The site on this Pseudomonas (S)-ureidoglycine aminohydrolase cupin domain-containing protein poses a mixed chemical problem. Aromatic and aliphatic side chains lie among acidic, basic and amide groups, so a binder must cover nonpolar surface while satisfying the polar groups it buries. The binder here is a 126-residue nanobody, and both chains are numbered sequentially, not by an antibody scheme. All structures and binding outcomes below come from computation, not measurement.

Target sequence: MRKSAPNFAPRYTFTSPTPVGQPLGEPVALTRTAAHRPLADGNGVTGIWECTPGRFRRQVEQAEYSYIVSGEGRFTPDEGQAVEFRAGDALYFAAATQGTWDIRQTVRKTYLIFD

Starting nanobody: QVQLVESGGGLVQAGGSLRLSCAVSGRISDVYSVGWFRQAPGKEREFVAGISWRIDITYVADSAKGRFTISRDNAKNSVYLQMDSLKPEDTALYYCAARTQRAYDFWDSGDLYGYWGQGTQVTVSS

Predicted complex (target, then binder):
């Protein structure tokens, strides 16, 4: 049986890096995104996020599933236990989650946001 | 097909207060968030504050923290920006805007907002 050759990956075209909106001191983290696209059924979006080291506030509007491709950090929700993460970890955020990111090594992650 | 109309701008002395209103109409069910932006002459447009239409999450830019409060009246489909302790550097044309598409970093980029009001002038004298 001949199989398609899945040995190429699309090149990522990232947005220009921009400072996070709510930094907590120095260094100020920069973010950029790539491959942002709607799901086929229109019920969500997926993409790639990169973030340099820094502490900052973040609000998660929609439920989010993310996989950490590289880097490490900590997320401390306003309510609940802080979560340390590193490459290979998967994270889930309920809609309306608010908290503090502390990125210690530049993070690249894939994300899926959905209703 | 979302329309936004600002009101409440004007002239106020430093230290004073104003309340801006943004009436949202049209396909309101398509709206994810409403934000306030401002632009002073010769400067880039900047984000001031935003509110989720779907959930009660707000964000206020650092330049306005502690002085400005954003809120929403669901019955009137309106968003308010309460501006206290105004300074001359707050002088600008203030716009409200609506985002109708999902976005990962939703709060502070004007490129995410597809519908804009005409703006209301705020002038703060010393």
């Amino acid at each position: 049986m001949r199989k398609s050759a899945p040995n190429f990956a699309p090149r990522y075209t990232f947005t220009s890096p921009t400072p996070v909106g709510q930094p907590l001191g120095e260094p100020v983290a920069l973010t950029r995104t790539a491959a942002h696209r709607p799901l086929a059924d229109g019920n969500g979006v997926t993409g790639i996020w990169e973030c340099t080291p820094g502490r900052f506030r973040r609000q998660v509007e929609q439920a989010e599933y993310s996989y950490i491709v590289s880097g490490e950090g900590r997320f401390t929700p306003d309510e609940g236990q802080a979560v340390e993460f590193r490459a290979g970890d998967a994270l889930y955020f309920a809609a309306a989650t608010q908290g503090t990111w502390d990125i210690r090594q530049t993070v690249r992650k894939t994300y899926l946001i959905f209703d | 097909q979302v329309q936004l109309v600002e009101s409440g701008g004007g002239l106020v002395q430093a230290g004073g207060s104003l309340r801006l209103s943004c009436a949202v109409s049209g396909r309101i069910s398509d709206v994810y968030s409403v934000g306030w932006f401002r632009q002073a002459p010769g400067k880039e447009r900047e984000f001031v504050a935003g509110i989720s239409w779907r959930i009660d999450i707000t964000y206020v830019a650092d330049s306005a923290k502690g002085r400005f409060t954003i809120s929403r009246d669901n019955a009137k489909n309106s968003v308010y920006l309460q501006m206290d302790s105004l300074k001359p550097e707050d002088t600008a044309l203030y716009y409200c805007a609506a985002r109708t598409q999902r976005a990962y970093d939703f709060w502070d980029s004007g490129d995410l907002y597809g519908y804009w009001g005409q703006g209301t002038q705020v002038t703060v004298s010393s």

Each round alters the incumbent, the best design so far, and is judged against it.

When S52V+Y104F is put into the binder, predicted affinity falls sharply. Beforehand, Ser52 in CDR2 hydrogen-bonds to the target's Glu61. Tyr104 in CDR3 occupies a pocket formed by target Trp49, Arg58, Glu64, Lys109, Tyr111 and Ile113, hydrogen-bonding to Glu64 and Lys109. Both swaps delete a hydroxyl, plausibly leaving charged partners unsatisfied, but the variant cannot be placed reliably and neither swap is isolated.

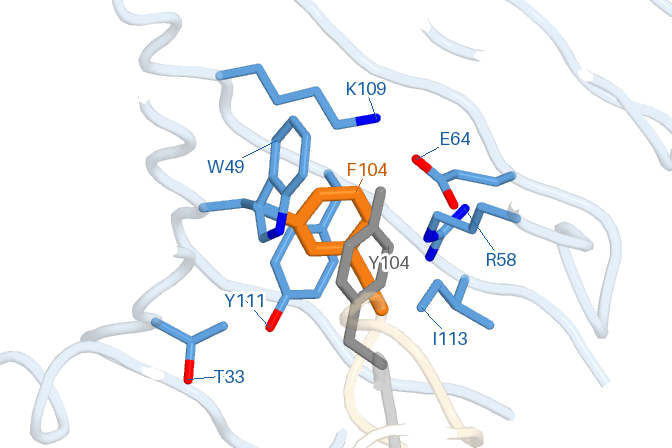
Y104F, with the old side chain in gray, the new in orange and target residues, including Trp49, Glu64 and Lys109, in blue. The close-ups each come from a single predicted structure, whose polar contacts are dashed; the text counts only contacts that most of the models share.

Modelling R102I gives essentially unaltered binding. Arg102 in CDR3 forms a salt bridge with target Asp115 and a hydrogen bond to the Gly42 backbone. Isoleucine gives up both, but stays against Gly44, Val45 and Gln62, reaches Ile113 and bonds through its backbone to His36. The binder's Tyr32 also picks up Asp115, so the gains may offset the losses. The starting design remains the incumbent.

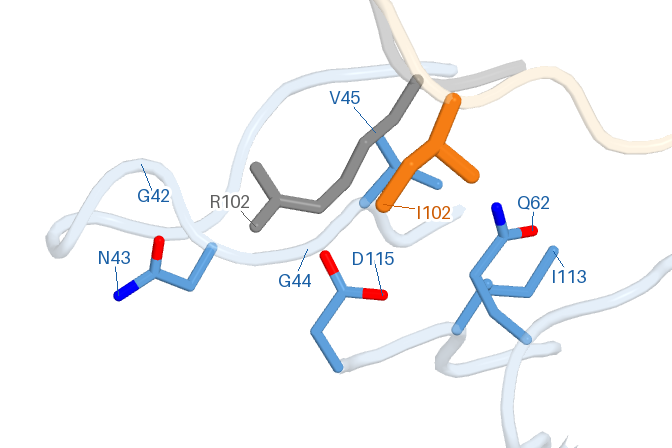
R102I beside target Gly44, Val45, Ile113 and Asp115.

Once I57L+Y104H is made, the predicted interaction is strengthened. In CDR2, Leu57 keeps contact with target Gln59 and trades Ala96 for Gln98. His104 no longer reaches Glu64, but its smaller ring hydrogen-bonds to Trp49, Arg58 and Lys109 while resting against Tyr111. The binder's Asp105 loses its salt bridge to Arg58. Both swaps are carried forward, although this round cannot divide the credit.

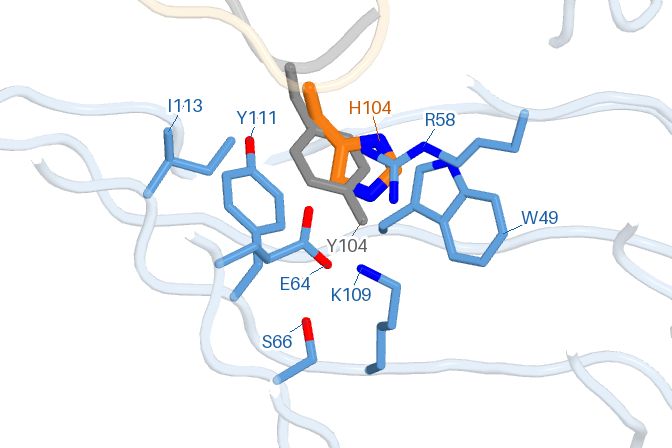
Y104H among target Trp49, Arg58, Lys109 and Tyr111.

For the reversion H104Y, the predicted outcome is a loss of affinity. Tyrosine regains the bond to target Glu64 but lacks histidine's side-chain bonds to Trp49 and Arg58, and the binder's Asp105 loses a bond to Trp49. Because Leu57 is unchanged, this round isolates a preference for histidine, whose compact polar ring appears to suit the pocket better. His104 stays.

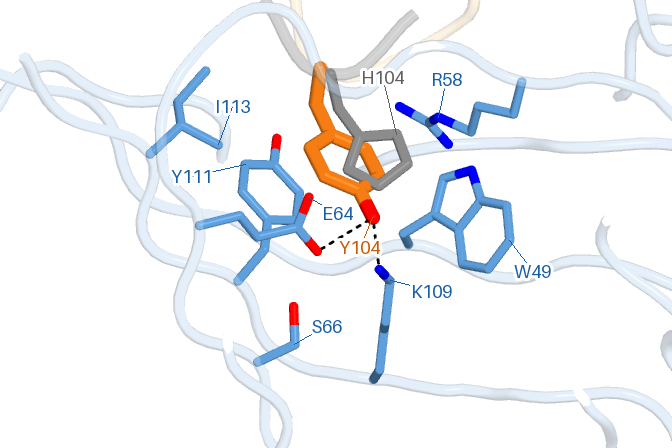
H104Y among target Trp49, Arg58, Glu64 and Lys109.

Predicted affinity following Y32L+R99N decreases steeply. In the incumbent, Tyr32 of CDR1 lies against target Gln62, and Arg99 of CDR3 forms a salt bridge with Glu61. Short, neutral asparagine cannot reproduce that pairing, and leucine removes an aromatic ring. Either could matter, but the model finds no dependable binding arrangement to inspect, and both swaps are discarded.

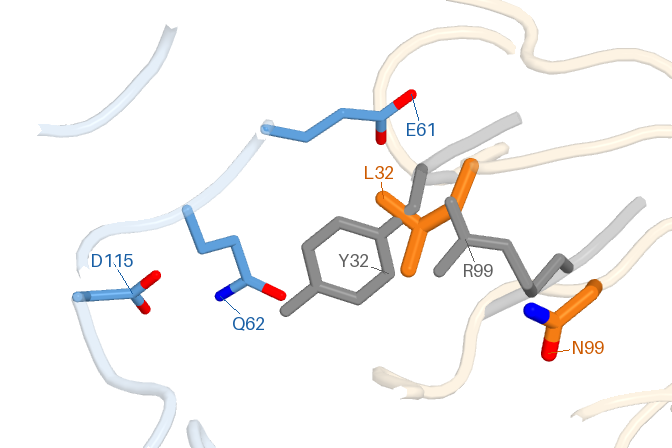
Y32L+R99N near target Glu61, Gln62 and Asp115.

With A103S+F106W in the binder, predicted affinity falls. Position 103 in CDR3 only grazes the target as either residue. Nearby, Phe106 rests against target Glu61, whereas the bulkier tryptophan meets Gln59 instead. The binder's Tyr59 also loses its hold on Gly21, and His104 packs less against Arg58. The larger ring may displace its neighbours, though the serine cannot be excluded as a cause, and the pair is dropped.

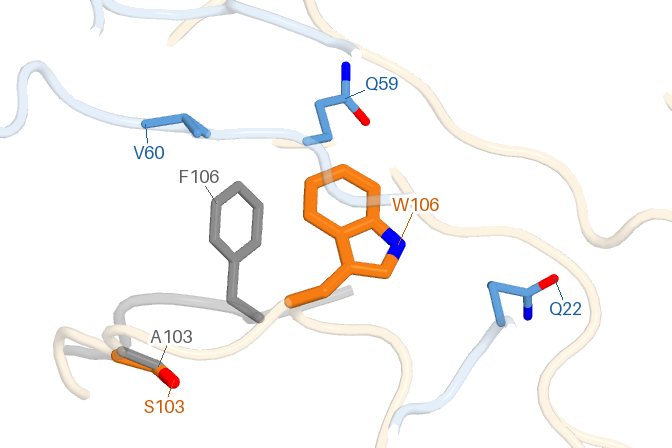
A103S+F106W near target Gln22, Gln59 and Val60, with the old binder overlaid on the new pose.

The model returns improved binding for I55V. In the incumbent, Ile55 of CDR2 contacts only target Ala96, while valine, one carbon smaller, contacts both Ala96 and Glu61. The binder's Leu57 now reaches the same two residues, and the Thr58 backbone gains a hydrogen bond to target Gln59. Trimming the side chain apparently lets the loop settle closer. Val55 joins the incumbent.

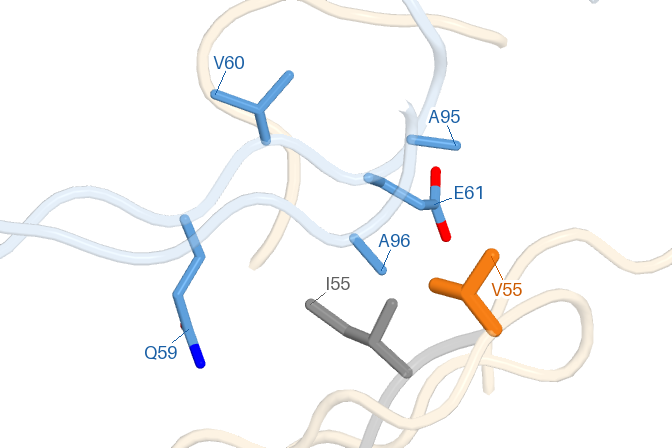
I55V beside target Gln59, Glu61 and Ala96.

Once H104R is made, the predicted interaction is severely undermined. Arginine forms a salt bridge with target Glu64, but it loses histidine's side-chain hydrogen bonds to Arg58 and Lys109 and brings a positive charge close to both. Repulsion probably outweighs the new ion pair in this pocket, and His104 is retained.

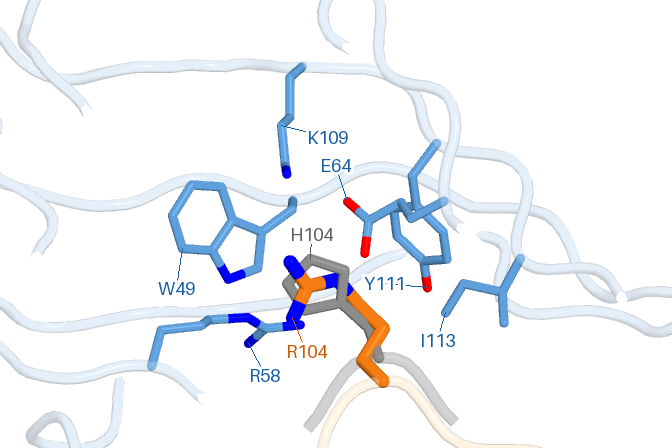
H104R among target Arg58, Glu64 and Lys109.

For Y32F+R102I, the prediction is a gain of affinity. Tyr32 only brushes target Glu61 and Gln62 in the incumbent, whereas Phe32 lies against Asp115. Ile102 contacts Val45 and Ile113, a good nonpolar match, and keeps the backbone bond to His36. Arg102's salt bridge to Asp115 disappears, but Arg54 in the binder's CDR2 takes it over. R102I alone was neutral earlier, so the gain could reflect Phe32, the combination or the intervening swaps. Both are carried forward.

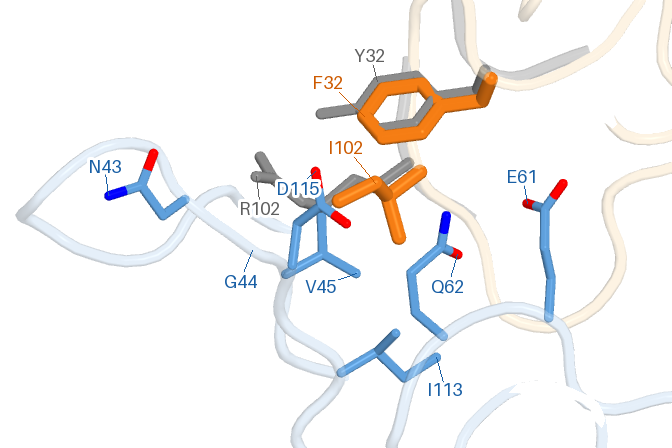
Y32F+R102I near target Val45, Ile113 and Asp115.

Relative to this incumbent, modelled affinity after F32Y+H104G decreases greatly. Tyr32 adds a hydrogen bond to target Asp115, but glycine vacates the pocket and merely skims Gln59. The binder shifts, losing hydrogen bonds from Thr58, Tyr59 and Ile102. Since earlier incumbents carried Tyr32, the empty pocket is the likelier cause. Neither swap is kept.

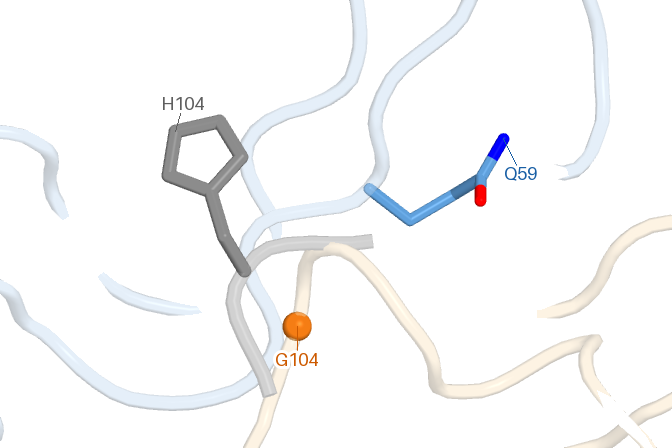
H104G near target Gln59, with the old binder overlaid on the new pose.

When Y59T+R99Q is introduced, predicted affinity falls sharply. Tyr59 in CDR2 hydrogen-bonds to the target's Gly21 backbone and lies against Gln22, while the shorter threonine hardly reaches this loop. Gln99 makes no stable contact in place of the Glu61 salt bridge, and His104 loses a bond to Arg58. The pair is rejected. Both variants lacking Arg99 fare badly, suggesting that its charge matters, though each carries a second swap.

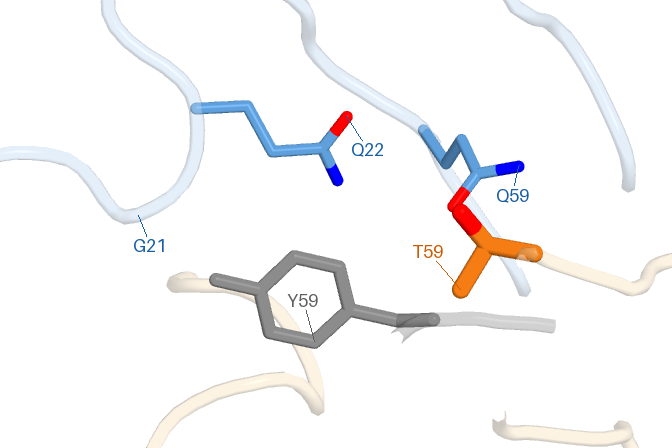
Y59T beside target Gly21, Gln22 and Gln59.

Modelling S52K+R54N gives strongly impaired binding. Lys52 replaces serine's hydrogen bond to target Glu61 with a salt bridge, but Asn54 loses the bridge to Asp115 and finds no lasting partner. The binder's Val55 and Leu57 also lose contact with Ala96 and Gln98, respectively. The long lysine may crowd CDR2, or the unpaired Asp115 may be costly. The incumbent stands.

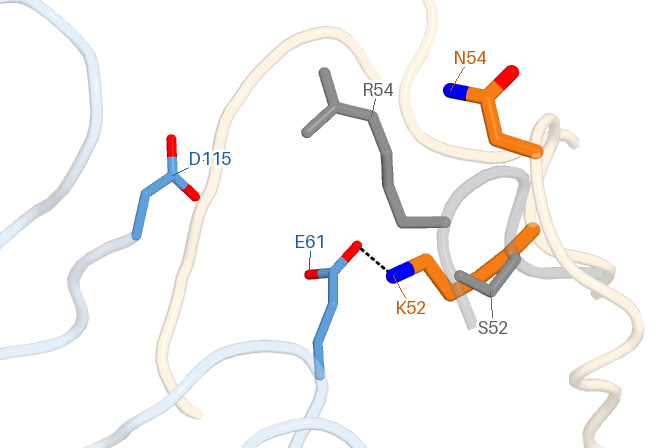
S52K+R54N beside target Glu61 and Asp115.

Once V55W+H104F is made, the predicted interaction is weakened. Trp55 lies against target Ala95 and Ala96 but gives up valine's contact with Glu61. Phe104 touches the same pocket residues as histidine, yet its ring cannot hydrogen-bond to Trp49, Arg58 or Lys109. Filling the pocket without satisfying its polar groups may be insufficient, although the bulky tryptophan could share the blame. Neither is adopted.

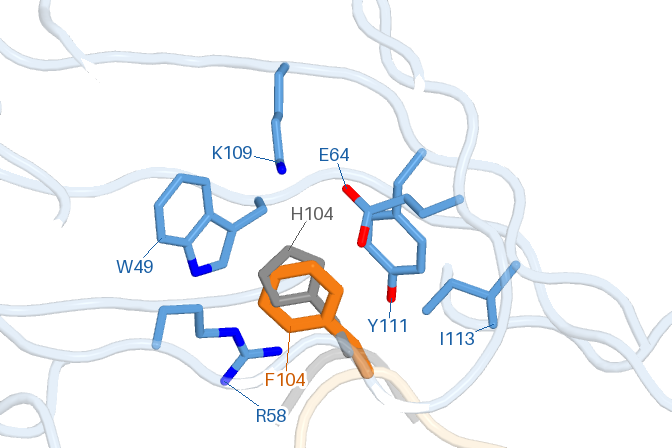
H104F among target Trp49, Arg58, Lys109 and Tyr111.

For Y59R, the predicted outcome is no appreciable change in affinity. Arginine retains contact with target Gln22 but loses tyrosine's hydrogen bond to the Gly21 backbone. That bond therefore seems dispensable, at least when a long side chain still reaches the loop. Tyr59 stays in the incumbent.

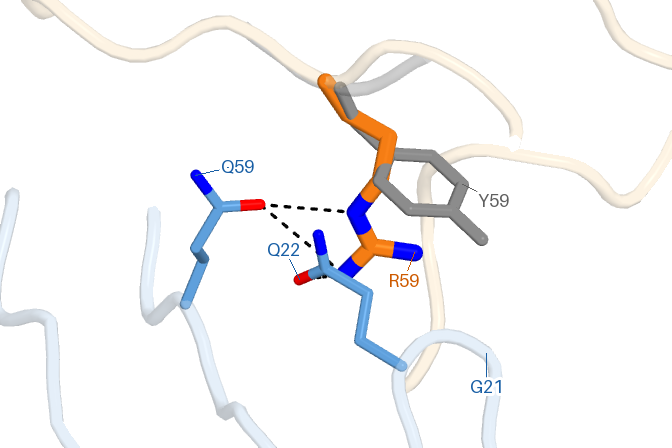
Y59R beside target Gly21 and Gln22.

Predicted affinity following T58H decreases steeply. Thr58 in CDR2 bonds through its backbone to target Gln59, whereas His58 loses this bond and only grazes Gln22. Farther away, the binder's His104 loses its hydrogen bonds to target Arg58, and Phe106 leaves Glu61. Replacing a small, branched side chain may disturb how the loop is seated, but the local contacts do not fully explain so large an effect. The swap is rejected.

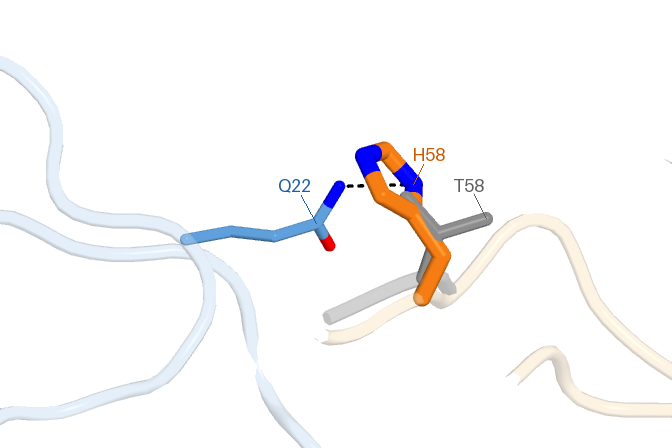
T58H near target Gln22, with the old binder overlaid on the new pose.

The best design overall carries Y32F+I55V+I57L+R102I+Y104H. It has a confidently modelled interface and is predicted to bind far better than the starting nanobody.

Final sequence: QVQLVESGGGLVQAGGSLRLSCAVSGRISDVFSVGWFRQAPGKEREFVAGISWRVDLTYVADSAKGRFTISRDNAKNSVYLQMDSLKPEDTALYYCAARTQIAHDFWDSGDLYGYWGQGTQVTVSS

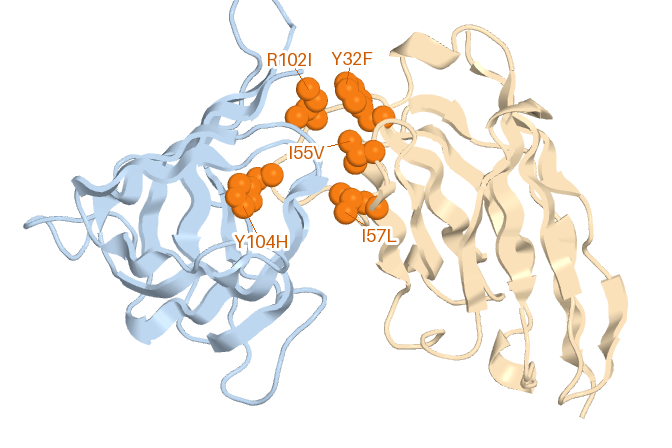
The final complex, with the target in pale blue, the binder in pale orange and side chains that differ from the start as orange spheres.

For this target, the predictions favor a compact, hydrogen-bonding ring at binder position 104, facing Trp49, Arg58 and Lys109. Histidine outperforms tyrosine and arginine directly, and variants containing phenylalanine or glycine also fare worse. Along target Gln59, Glu61 and Ala96, they favor a closely seated CDR2, with small Val55, aliphatic Leu57 and Thr58 preserved for its backbone bond. The best design meets target Glu61 with Ser52, Arg99 and Phe106, and Asp115 with Arg54 and Phe32, although these assignments rest on paired swaps. There is more latitude at position 102, where isoleucine suits target Val45 and Ile113, and at 59, where tyrosine or arginine reaches Gln22. The predictions argue against a positive charge or a void at 104 and histidine at 58, and more tentatively against added bulk at 52, 55 or 106 and leaving the target's Glu61 or Asp115 without a charged partner.